A binder for the dynein light chain of Hepatospora eriocheir faces a mixed chemical problem. The site offers a β-strand edge that needs backbone hydrogen bonds, exposed hydrophobic side chains that need cover, and charges of both signs, all within a small area. The starting design, a 93-residue minibinder, lays its fourth strand along that edge and its second helix alongside. All structures and binding effects described here are computed rather than measured.

Target sequence: MGEVKKIKFKSKNVKKILLDFVLEIFANFKEESLPERVNIIKDKLDEKFDGGWNVWCGKHITGVCTYITRTFIEFEHDEVFYTIYQTYTPK

Starting binder sequence: SRRRARFFRSIRSLLLSDRVELRSGGFLVDFEFDDRNDLNVEISRLDPRGRPVSVEAVMLFGNHDPSRDDPEARRRVARQAIEAVDATLDRLE

Predicted complex (target, then binder):
Amino acid sequence: MGEVKKIKFKSKNVKKILLDFVLEIFANFKEESLPERVNIIKDKLDEKFDGGWNVWCGKHITGVCTYITRTFIEFEHDEVFYTIYQTYTPK
Amino acid sequence: SRRRARFFRSIRSLLLSDRVELRSGGFLVDFEFDDRNDLNVEISRLDPRGRPVSVEAVMLFGNHDPSRDDPEARRRVARQAIEAVDATLDRLE
Repeated sequence: MGEVKKIKFKSKNVKKILLDFVLEIFANFKEESLPERVNIIKDKLDEKFDGGWNVWCGKHITGVCTYITRTFIEFEHDEVFYTIYQTYTPK
Repeated sequence: SRRRARFFRSIRSLLLSDRVELRSGGFLVDFEFDDRNDLNVEISRLDPRGRPVSVEAVMLFGNHDPSRDDPEARRRVARQAIEAVDATLDRLE
């Protein structure tokens, strides 16, 4: 829970179980390359919450996206920015 | 912009070959559809010799559900990725 205060979320109206899971990923996160970080986060989200997840990470990432309601997370951790959102739910 | 237009012209090549690399300013941008049919983008800073020296951003765009008939899904994802890359490059300088 101490690491929650280091992460500043910009998102509104996010599902709590999703937000809690992302925080849990980062509580145990090791320093990996950016490509490895993206794949780790994507794999964990696809496994836990159905597929269709999109993950961006980097120093100055930005863009426009459409997403399933309550699935958009944007935050910064250790000067790295993350954008996470879901675009479809497999049946 | 001239960069944005050039990136959009590369969509046909990306859809046909699953991969395209583009250089813009001091950056290398690599677009690749992987075996999940997700679009992976990697933006790397280049040194004066044109070699990649650091990965600045990575974006993974989840494609549409492959069990659904959507012939425009890959093109739509590619367009979305180009918009995000163009905006990100403006911030990276």

Each candidate carries one or two substitutions in the binder and is compared with the best design so far.

## Candidate 1: Leu60Ala

What happens when Leu60Ala shortens a side chain on the binder's pairing strand?

Result: The substitution is predicted to be beneficial, and it is carried forward. Leucine rests against the target's Val38 and Lys42. Alanine gives up Val38 but keeps Lys42 and the backbone hydrogen bond to target Val55. Elsewhere, binder Asp38 settles against target Lys42 and binder Ala87 against target Thr62, while hydrogen bonds to the target's Asn39 and Tyr85 disappear. The binder may seat itself a little differently, though these exchanges do not clearly explain the gain.

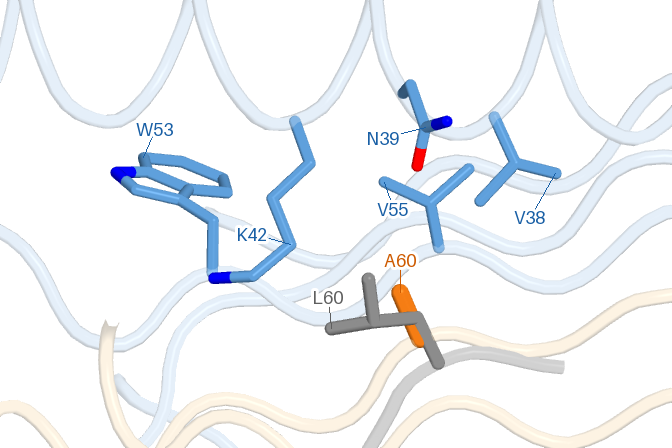
Leu60Ala beside target Val38, Lys42 and Val55, with the old side chain in gray, the new one in orange and target residues in blue. The close-ups each come from a single predicted structure, whose polar contacts are dashed; some don't hold up in repeat predictions, and the text doesn't count them.

## Candidate 2: Arg36Lys and Arg76Trp

How does the design respond to Arg36Lys in a loop together with Arg76Trp in the second helix?

Result: The pair is predicted to be neutral and is not kept. Lysine preserves arginine's salt bridge to target Asp43. Arg76 has no lasting contact with the target, whereas tryptophan reaches the target's Thr89 and Pro90, but the extra contact brings no net advantage.

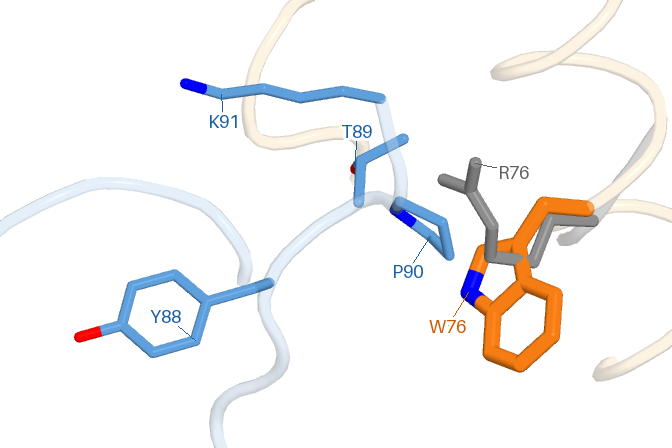
Arg76Trp near the target's Tyr88, Thr89, Pro90 and Lys91.

## Candidate 3: Ala84Lys

What does Ala84Lys do on the inward face of the binder's second helix?

Result: It is predicted to be strongly deleterious. Like alanine, lysine touches target Trp56, and it adds a hydrogen bond to the backbone of target Thr62. Farther along the helix, however, binder Ala87 and Thr88 lose their hold on Thr62, and binder Arg91 leaves target His60. The long side chain probably disturbs how the helix sits.

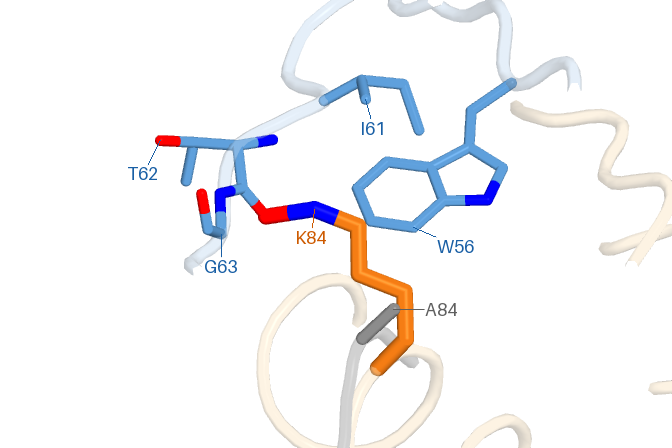
Ala84Lys with target Trp56, Ile61, Thr62 and Gly63.

## Candidate 4: Asp35Arg

Does reversing a loop charge with Asp35Arg matter?

Result: The predicted effect is neutral. Neither side chain engages the target consistently, so the charge has no evident partner to attract or repel. Asp35 stays.

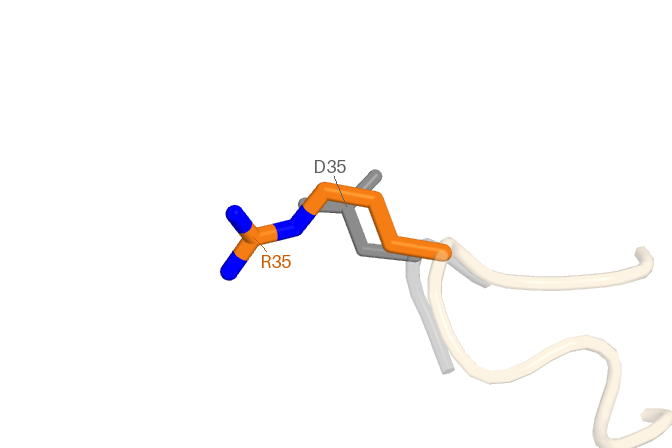
Asp35Arg, with no target residue close enough to be drawn.

## Candidate 5: Leu16Ala

What follows from Leu16Ala in the binder's first helix?

Result: This substitution is predicted to be neutral and is set aside. The position lies outside the interface with either residue, so trimming it removes no lasting contact with the target.

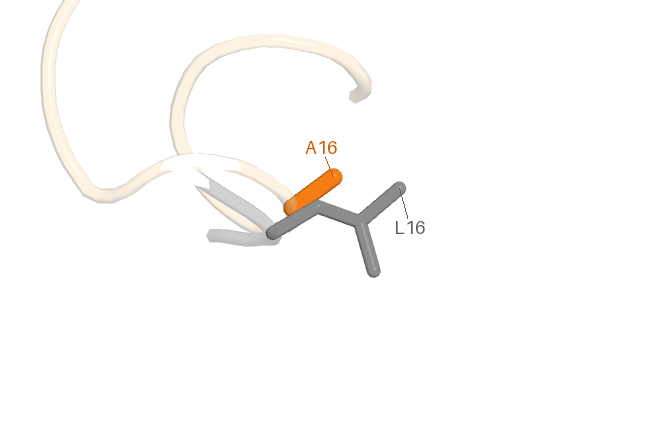
Leu16Ala, with no target residue within drawing range.

## Candidate 6: Asp38Asn and Ala60Gln

How do two amides, from Asp38Asn on the third strand and Ala60Gln on the fourth, suit the target's helix?

Result: Together they are predicted to be deleterious. Asparagine still touches target Lys42 but cannot form aspartate's salt bridge with it, although it also removes a negative charge from near target Asp46. Glutamine adds contact with target Val38 and a hydrogen bond to target Asn39, while binder Arg91 leaves target His60. The lost salt bridge is a plausible cost, but either substitution could be responsible.

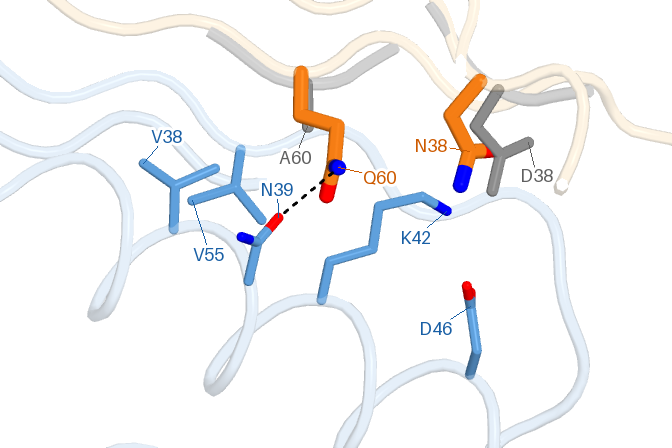
Ala60Gln and Asp38Asn among the target's Val38, Asn39, Lys42 and Asp46.

## Candidate 7: Ala60Ser

What does the hydroxyl introduced by Ala60Ser do on the pairing strand?

Result: The change is predicted to be deleterious. Serine keeps alanine's contact with target Lys42 and its backbone bond to target Val55, but the hydroxyl finds no partner on the target. Binder Gly62 also loses its backbone bond to target Trp53, and binder Arg91 its contact with target His60. A polar group may be costly to bury here.

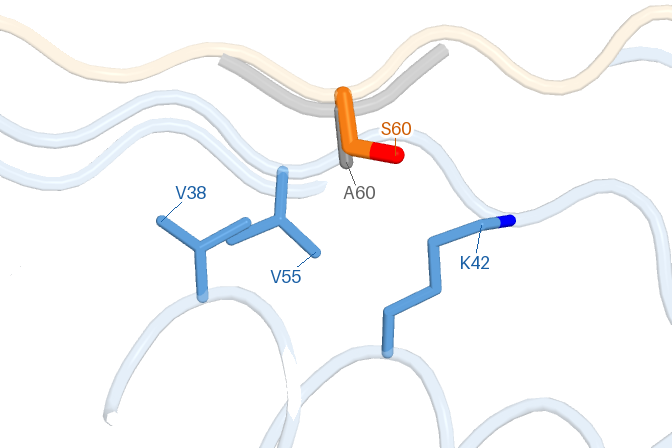
Ala60Ser next to target Val38, Lys42 and Val55.

## Candidate 8: Asp38Leu and Arg76Ala

What if Asp38Leu and Arg76Ala replace two charged side chains with nonpolar ones?

Result: The prediction is strongly deleterious. Leucine lies against target Lys42 without pairing with its charge. The backbone bond from binder Gly62 to target Trp53 goes too, though binder Gln80 regains a hydrogen bond to target Tyr85. Position 76 makes no sustained contact before or after, so Asp38Leu is the likelier cause, although it is not tested alone.

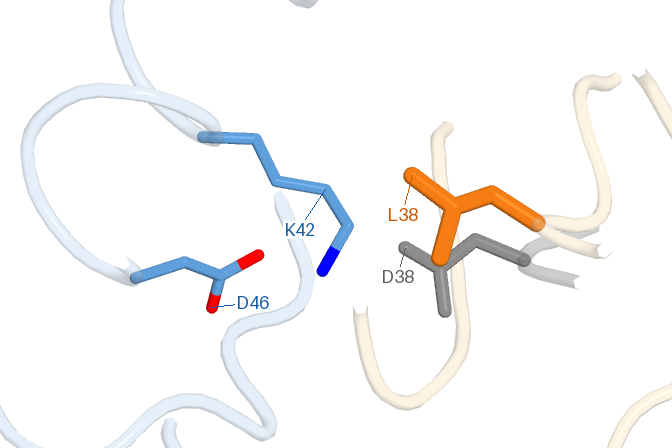
Asp38Leu facing the target's Lys42 and Asp46.

## Candidate 9: Asp38Tyr and Ala57Gly

How does Asp38Tyr fare alongside Ala57Gly in the pairing strand?

Result: This combination is predicted to be strongly deleterious. Tyrosine hydrogen-bonds to the target's Asp43 and Asp46, and a few new contacts appear nearby. But the salt bridge to target Lys42 is gone, binder Ala60 loses touch with that lysine, and binder Gly62 unpairs from target Trp53. Position 57 only grazes the target either way, yet glycine's flexibility could loosen the strand, so both substitutions may contribute.

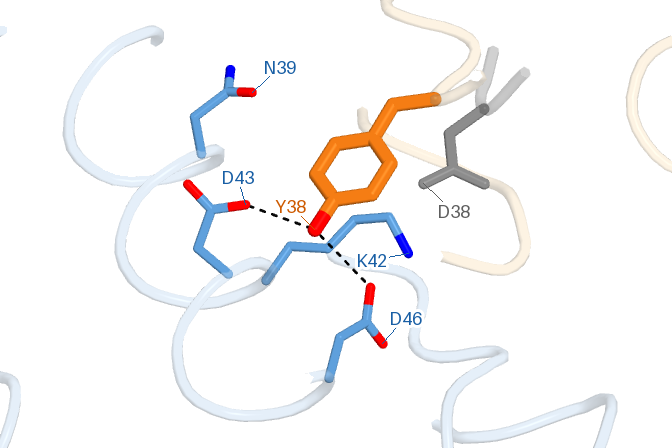
Asp38Tyr with target Asn39, Lys42, Asp43 and Asp46.

## Candidate 10: Ala84Tyr

What does an aromatic ring, introduced by Ala84Tyr, do beside target Trp56?

Result: Tyrosine is predicted to be strongly deleterious. It extends alanine's contact with Trp56 to the target's Gly63, Val64 and Cys65, and hydrogen-bonds to the Val64 backbone. As with lysine, though, binder Ala87 comes away from target Thr62. A large side chain here seems to make its own contacts at the expense of the helix's fit.

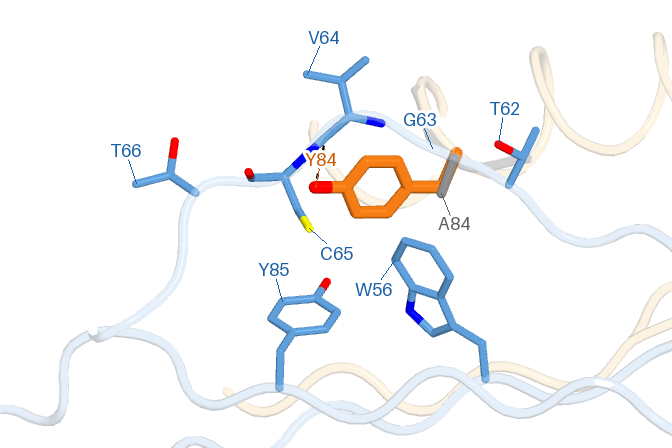
Ala84Tyr amid the target's Trp56, Gly63, Val64 and Cys65.

## Candidate 11: Glu56Met

What is the effect of Glu56Met, which removes a charge from the pairing strand?

Result: A strongly deleterious effect is predicted. Both residues make the backbone hydrogen bond to target Lys59, and no clear change in contacts accounts for the drop. Glutamate does form a salt bridge with that lysine in the starting design, however, so the loss of electrostatic attraction is a reasonable guess.

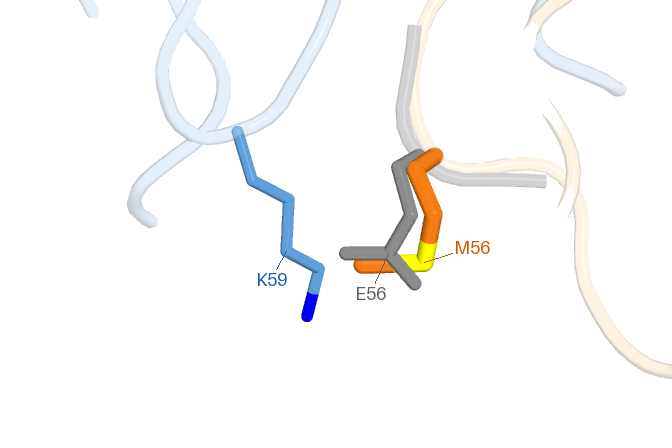
Glu56Met opposite target Lys59.

## Candidate 12: His64Ala

How much does His64Ala matter in the loop after the pairing strand?

Result: It is predicted to be neutral, and histidine stays. Histidine only brushes the target's Gly51, Gly52 and Thr89, and alanine only brushes target Tyr88, so little is at stake locally. Binder Arg91 loses target His60 here too, suggesting that this contact alone does not decide outcomes.

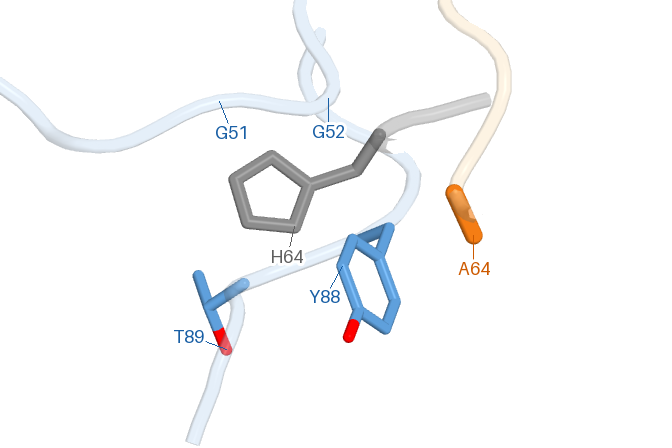
His64Ala near target Gly51, Gly52, Tyr88 and Thr89.

## Candidate 13: Ala87Ser

Does the small polar side chain from Ala87Ser change anything on the second helix?

Result: Serine is predicted to be neutral and is not adopted. It rests against target Thr62 just as alanine does, and its hydroxyl adds no hydrogen bond to the target.

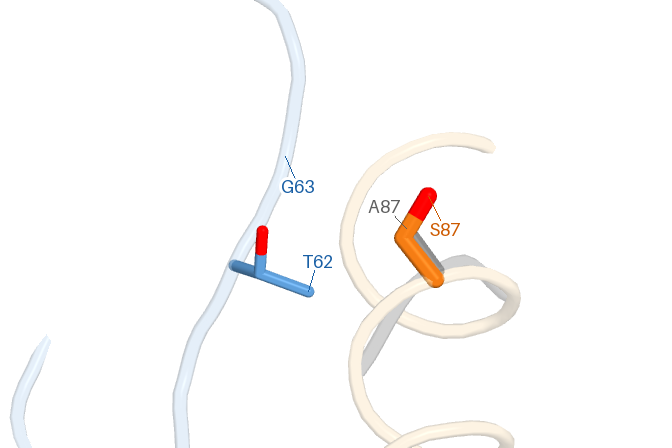
Ala87Ser beside the target's Thr62 and Gly63.

## Candidate 14: Ala60Tyr

What happens when Ala60Tyr puts a ring on the pairing strand?

Result: The predicted effect is neutral, so alanine remains. Tyrosine keeps the contact with target Lys42 and the backbone bond to target Val55, and it reaches target Val38. Binder Val55 also gains contact with target Pro35. Since this large residue matches alanine, size alone cannot explain why leucine does less well.

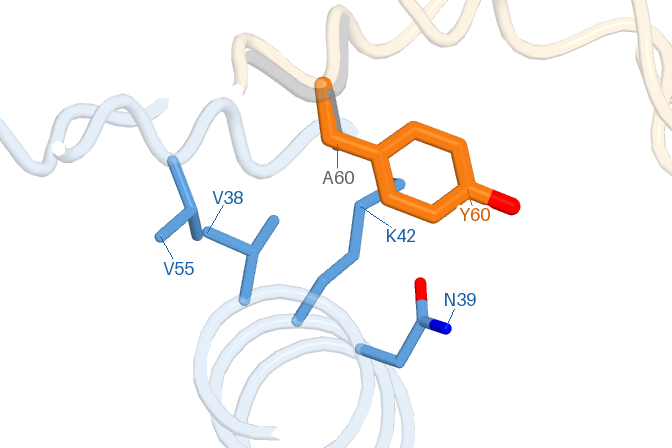
Ala60Tyr with target Val38, Asn39, Lys42 and Val55.

## Candidate 15: Arg36Lys

What does Arg36Lys do by itself?

Result: Alone, it is predicted to be neutral, and Arg36 is retained. Either residue forms the salt bridge to target Asp43, which suggests that a positive charge serves here whichever group carries it.

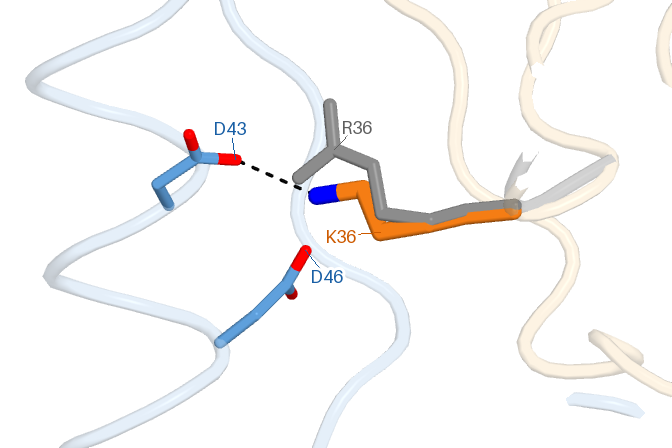
Arg36Lys facing the target's Asp43 and Asp46.

## Candidate 16: Gly62Ala and Ala84Pro

How do Gly62Ala, just past the pairing strand, and Ala84Pro, in the second helix, work together?

Result: They are predicted to be beneficial, and both join Leu60Ala in the best design so far. Ala62 loses glycine's backbone bond to target Trp53, but nestles against the target's Gly52 and Trp53 and keeps the bond to target Asn54. Pro84 holds alanine's contact with target Trp56 and adds target Gly63. Next door, binder Glu83 now touches target Val64 and hydrogen-bonds to its backbone, while binder Val55 reaches target Pro35.

Proline often strains a helix, but unlike lysine or tyrosine it is compact, which may suit this spot. Neither substitution is tested alone, so the credit belongs to the pair.

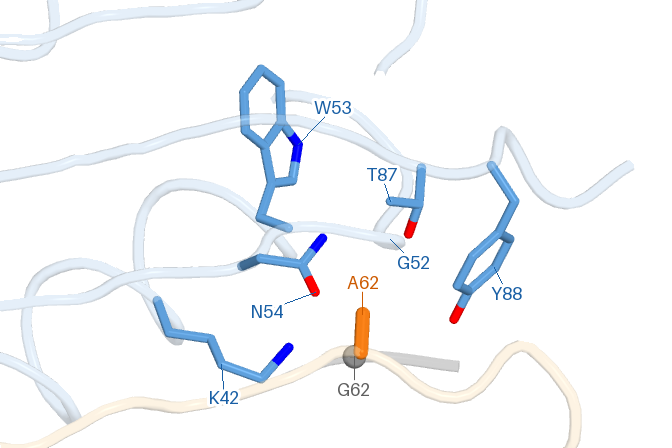
Gly62Ala among target Gly52, Trp53, Asn54 and Tyr88.

## Candidate 17: Glu42Met and Val55Asn

What comes of combining Glu42Met on the third strand with Val55Asn on the fourth?

Result: The two are predicted to be neutral overall and are not kept. Methionine makes firm contact with target Pro35, which glutamate only skims. Asparagine largely surrenders valine's contacts with the target's Leu34 and Pro35, and binder Arg91 gains a hydrogen bond to the backbone of target Ile61. Hydrophobic cover gained at one position may offset that lost at the other.

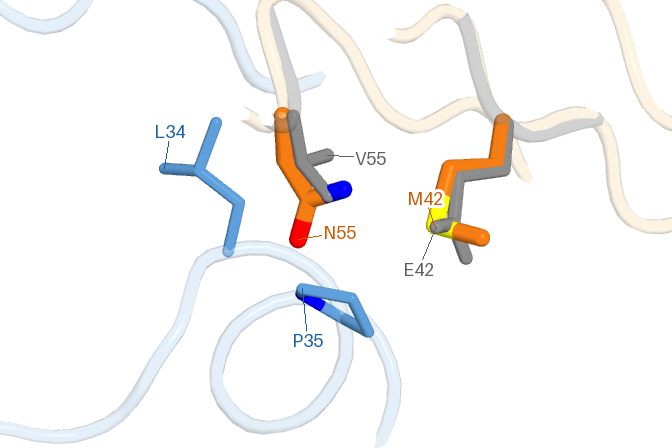
Val55Asn and Glu42Met by the target's Leu34 and Pro35.

## Candidate 18: Arg36Gly and Glu56Ala

What happens when Arg36Gly and Glu56Ala remove a charge from both the loop and the pairing strand?

Result: The pair is predicted to be strongly deleterious, and the binder can no longer be placed reliably on the target. In the best design so far, Arg36 forms salt bridges with the target's Asp43 and Asp46, and Glu56 with target Lys59. Neither replacement can do so. The Glu56Met result suggests that losing the glutamate matters, but the share due to Arg36Gly is unknown.

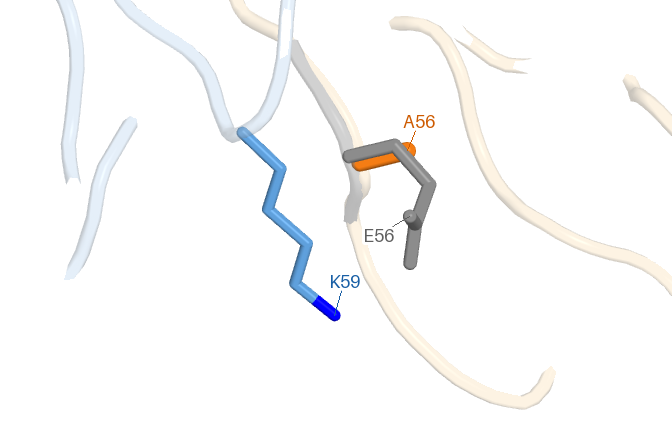
Glu56Ala near target Lys59, with the variant laid onto the earlier design's pose.

## Candidate 19: Ala87Arg

How does the second helix respond to the long, charged side chain from Ala87Arg?

Result: Arginine is predicted to be neutral, and alanine stays. It touches target Thr62 as alanine and serine do, without adding a salt bridge. The position appears open enough to accept quite different side chains.

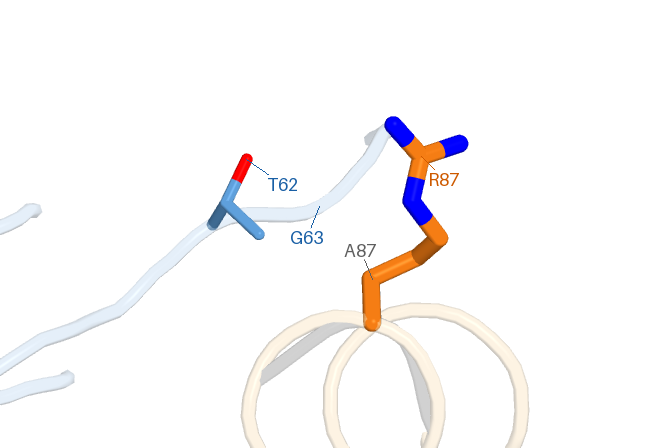
Ala87Arg next to target Thr62 and Gly63.

## What this target wants from a binder

The best design overall is candidate 16, carrying Leu60Ala, Gly62Ala and Ala84Pro. It is predicted to bind far better than the starting design, and its interface is modelled with confidence.

Final binder sequence: SRRRARFFRSIRSLLLSDRVELRSGGFLVDFEFDDRNDLNVEISRLDPRGRPVSVEAVMAFANHDPSRDDPEARRRVARQAIEPVDATLDRLE

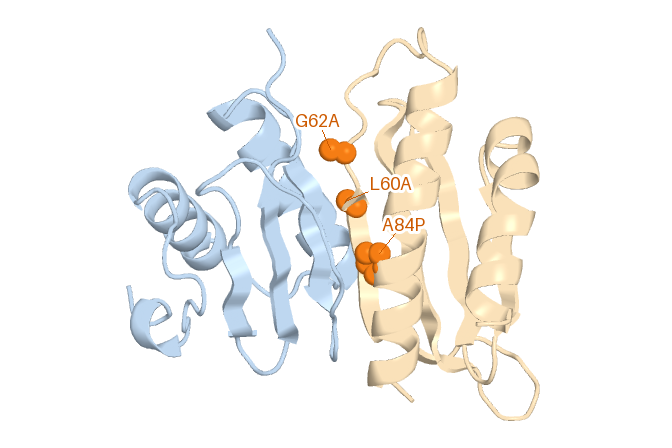
The final complex, with the target in pale blue, the binder in pale orange and the side chains that differ from the start as orange spheres.

The predictions favor an interface built on strand pairing, with the backbone of binder residues 56, 58 and 60 bonded to the target's Lys59, Cys57 and Val55. Around it, binder Val55 and Val58 cover the target's Leu34 and Pro35, while binder Met59 and Phe61 cover target Trp56. On the second helix, Thr88, Arg91 and Leu92 meet the target's loop from His60 to Thr62.

They also favor keeping complementary charges: binder Glu56 opposite target Lys59, binder Asp38 opposite target Lys42, and arginine or lysine at binder position 36 opposite target Asp43. The evidence is most direct for Glu56, since Asp38 and the charge at 36 are only removed alongside other substitutions.

At binder position 60, alanine or tyrosine is preferred to leucine or serine. Position 84 favors a compact residue, best as proline together with Ala62, and lysine and tyrosine are to be avoided there. Binder positions 16, 35, 64 and 87 tolerate the changes tried. Above all, the predictions do not reward extra contacts that come at the cost of a salt bridge or of the helix's fit against the target.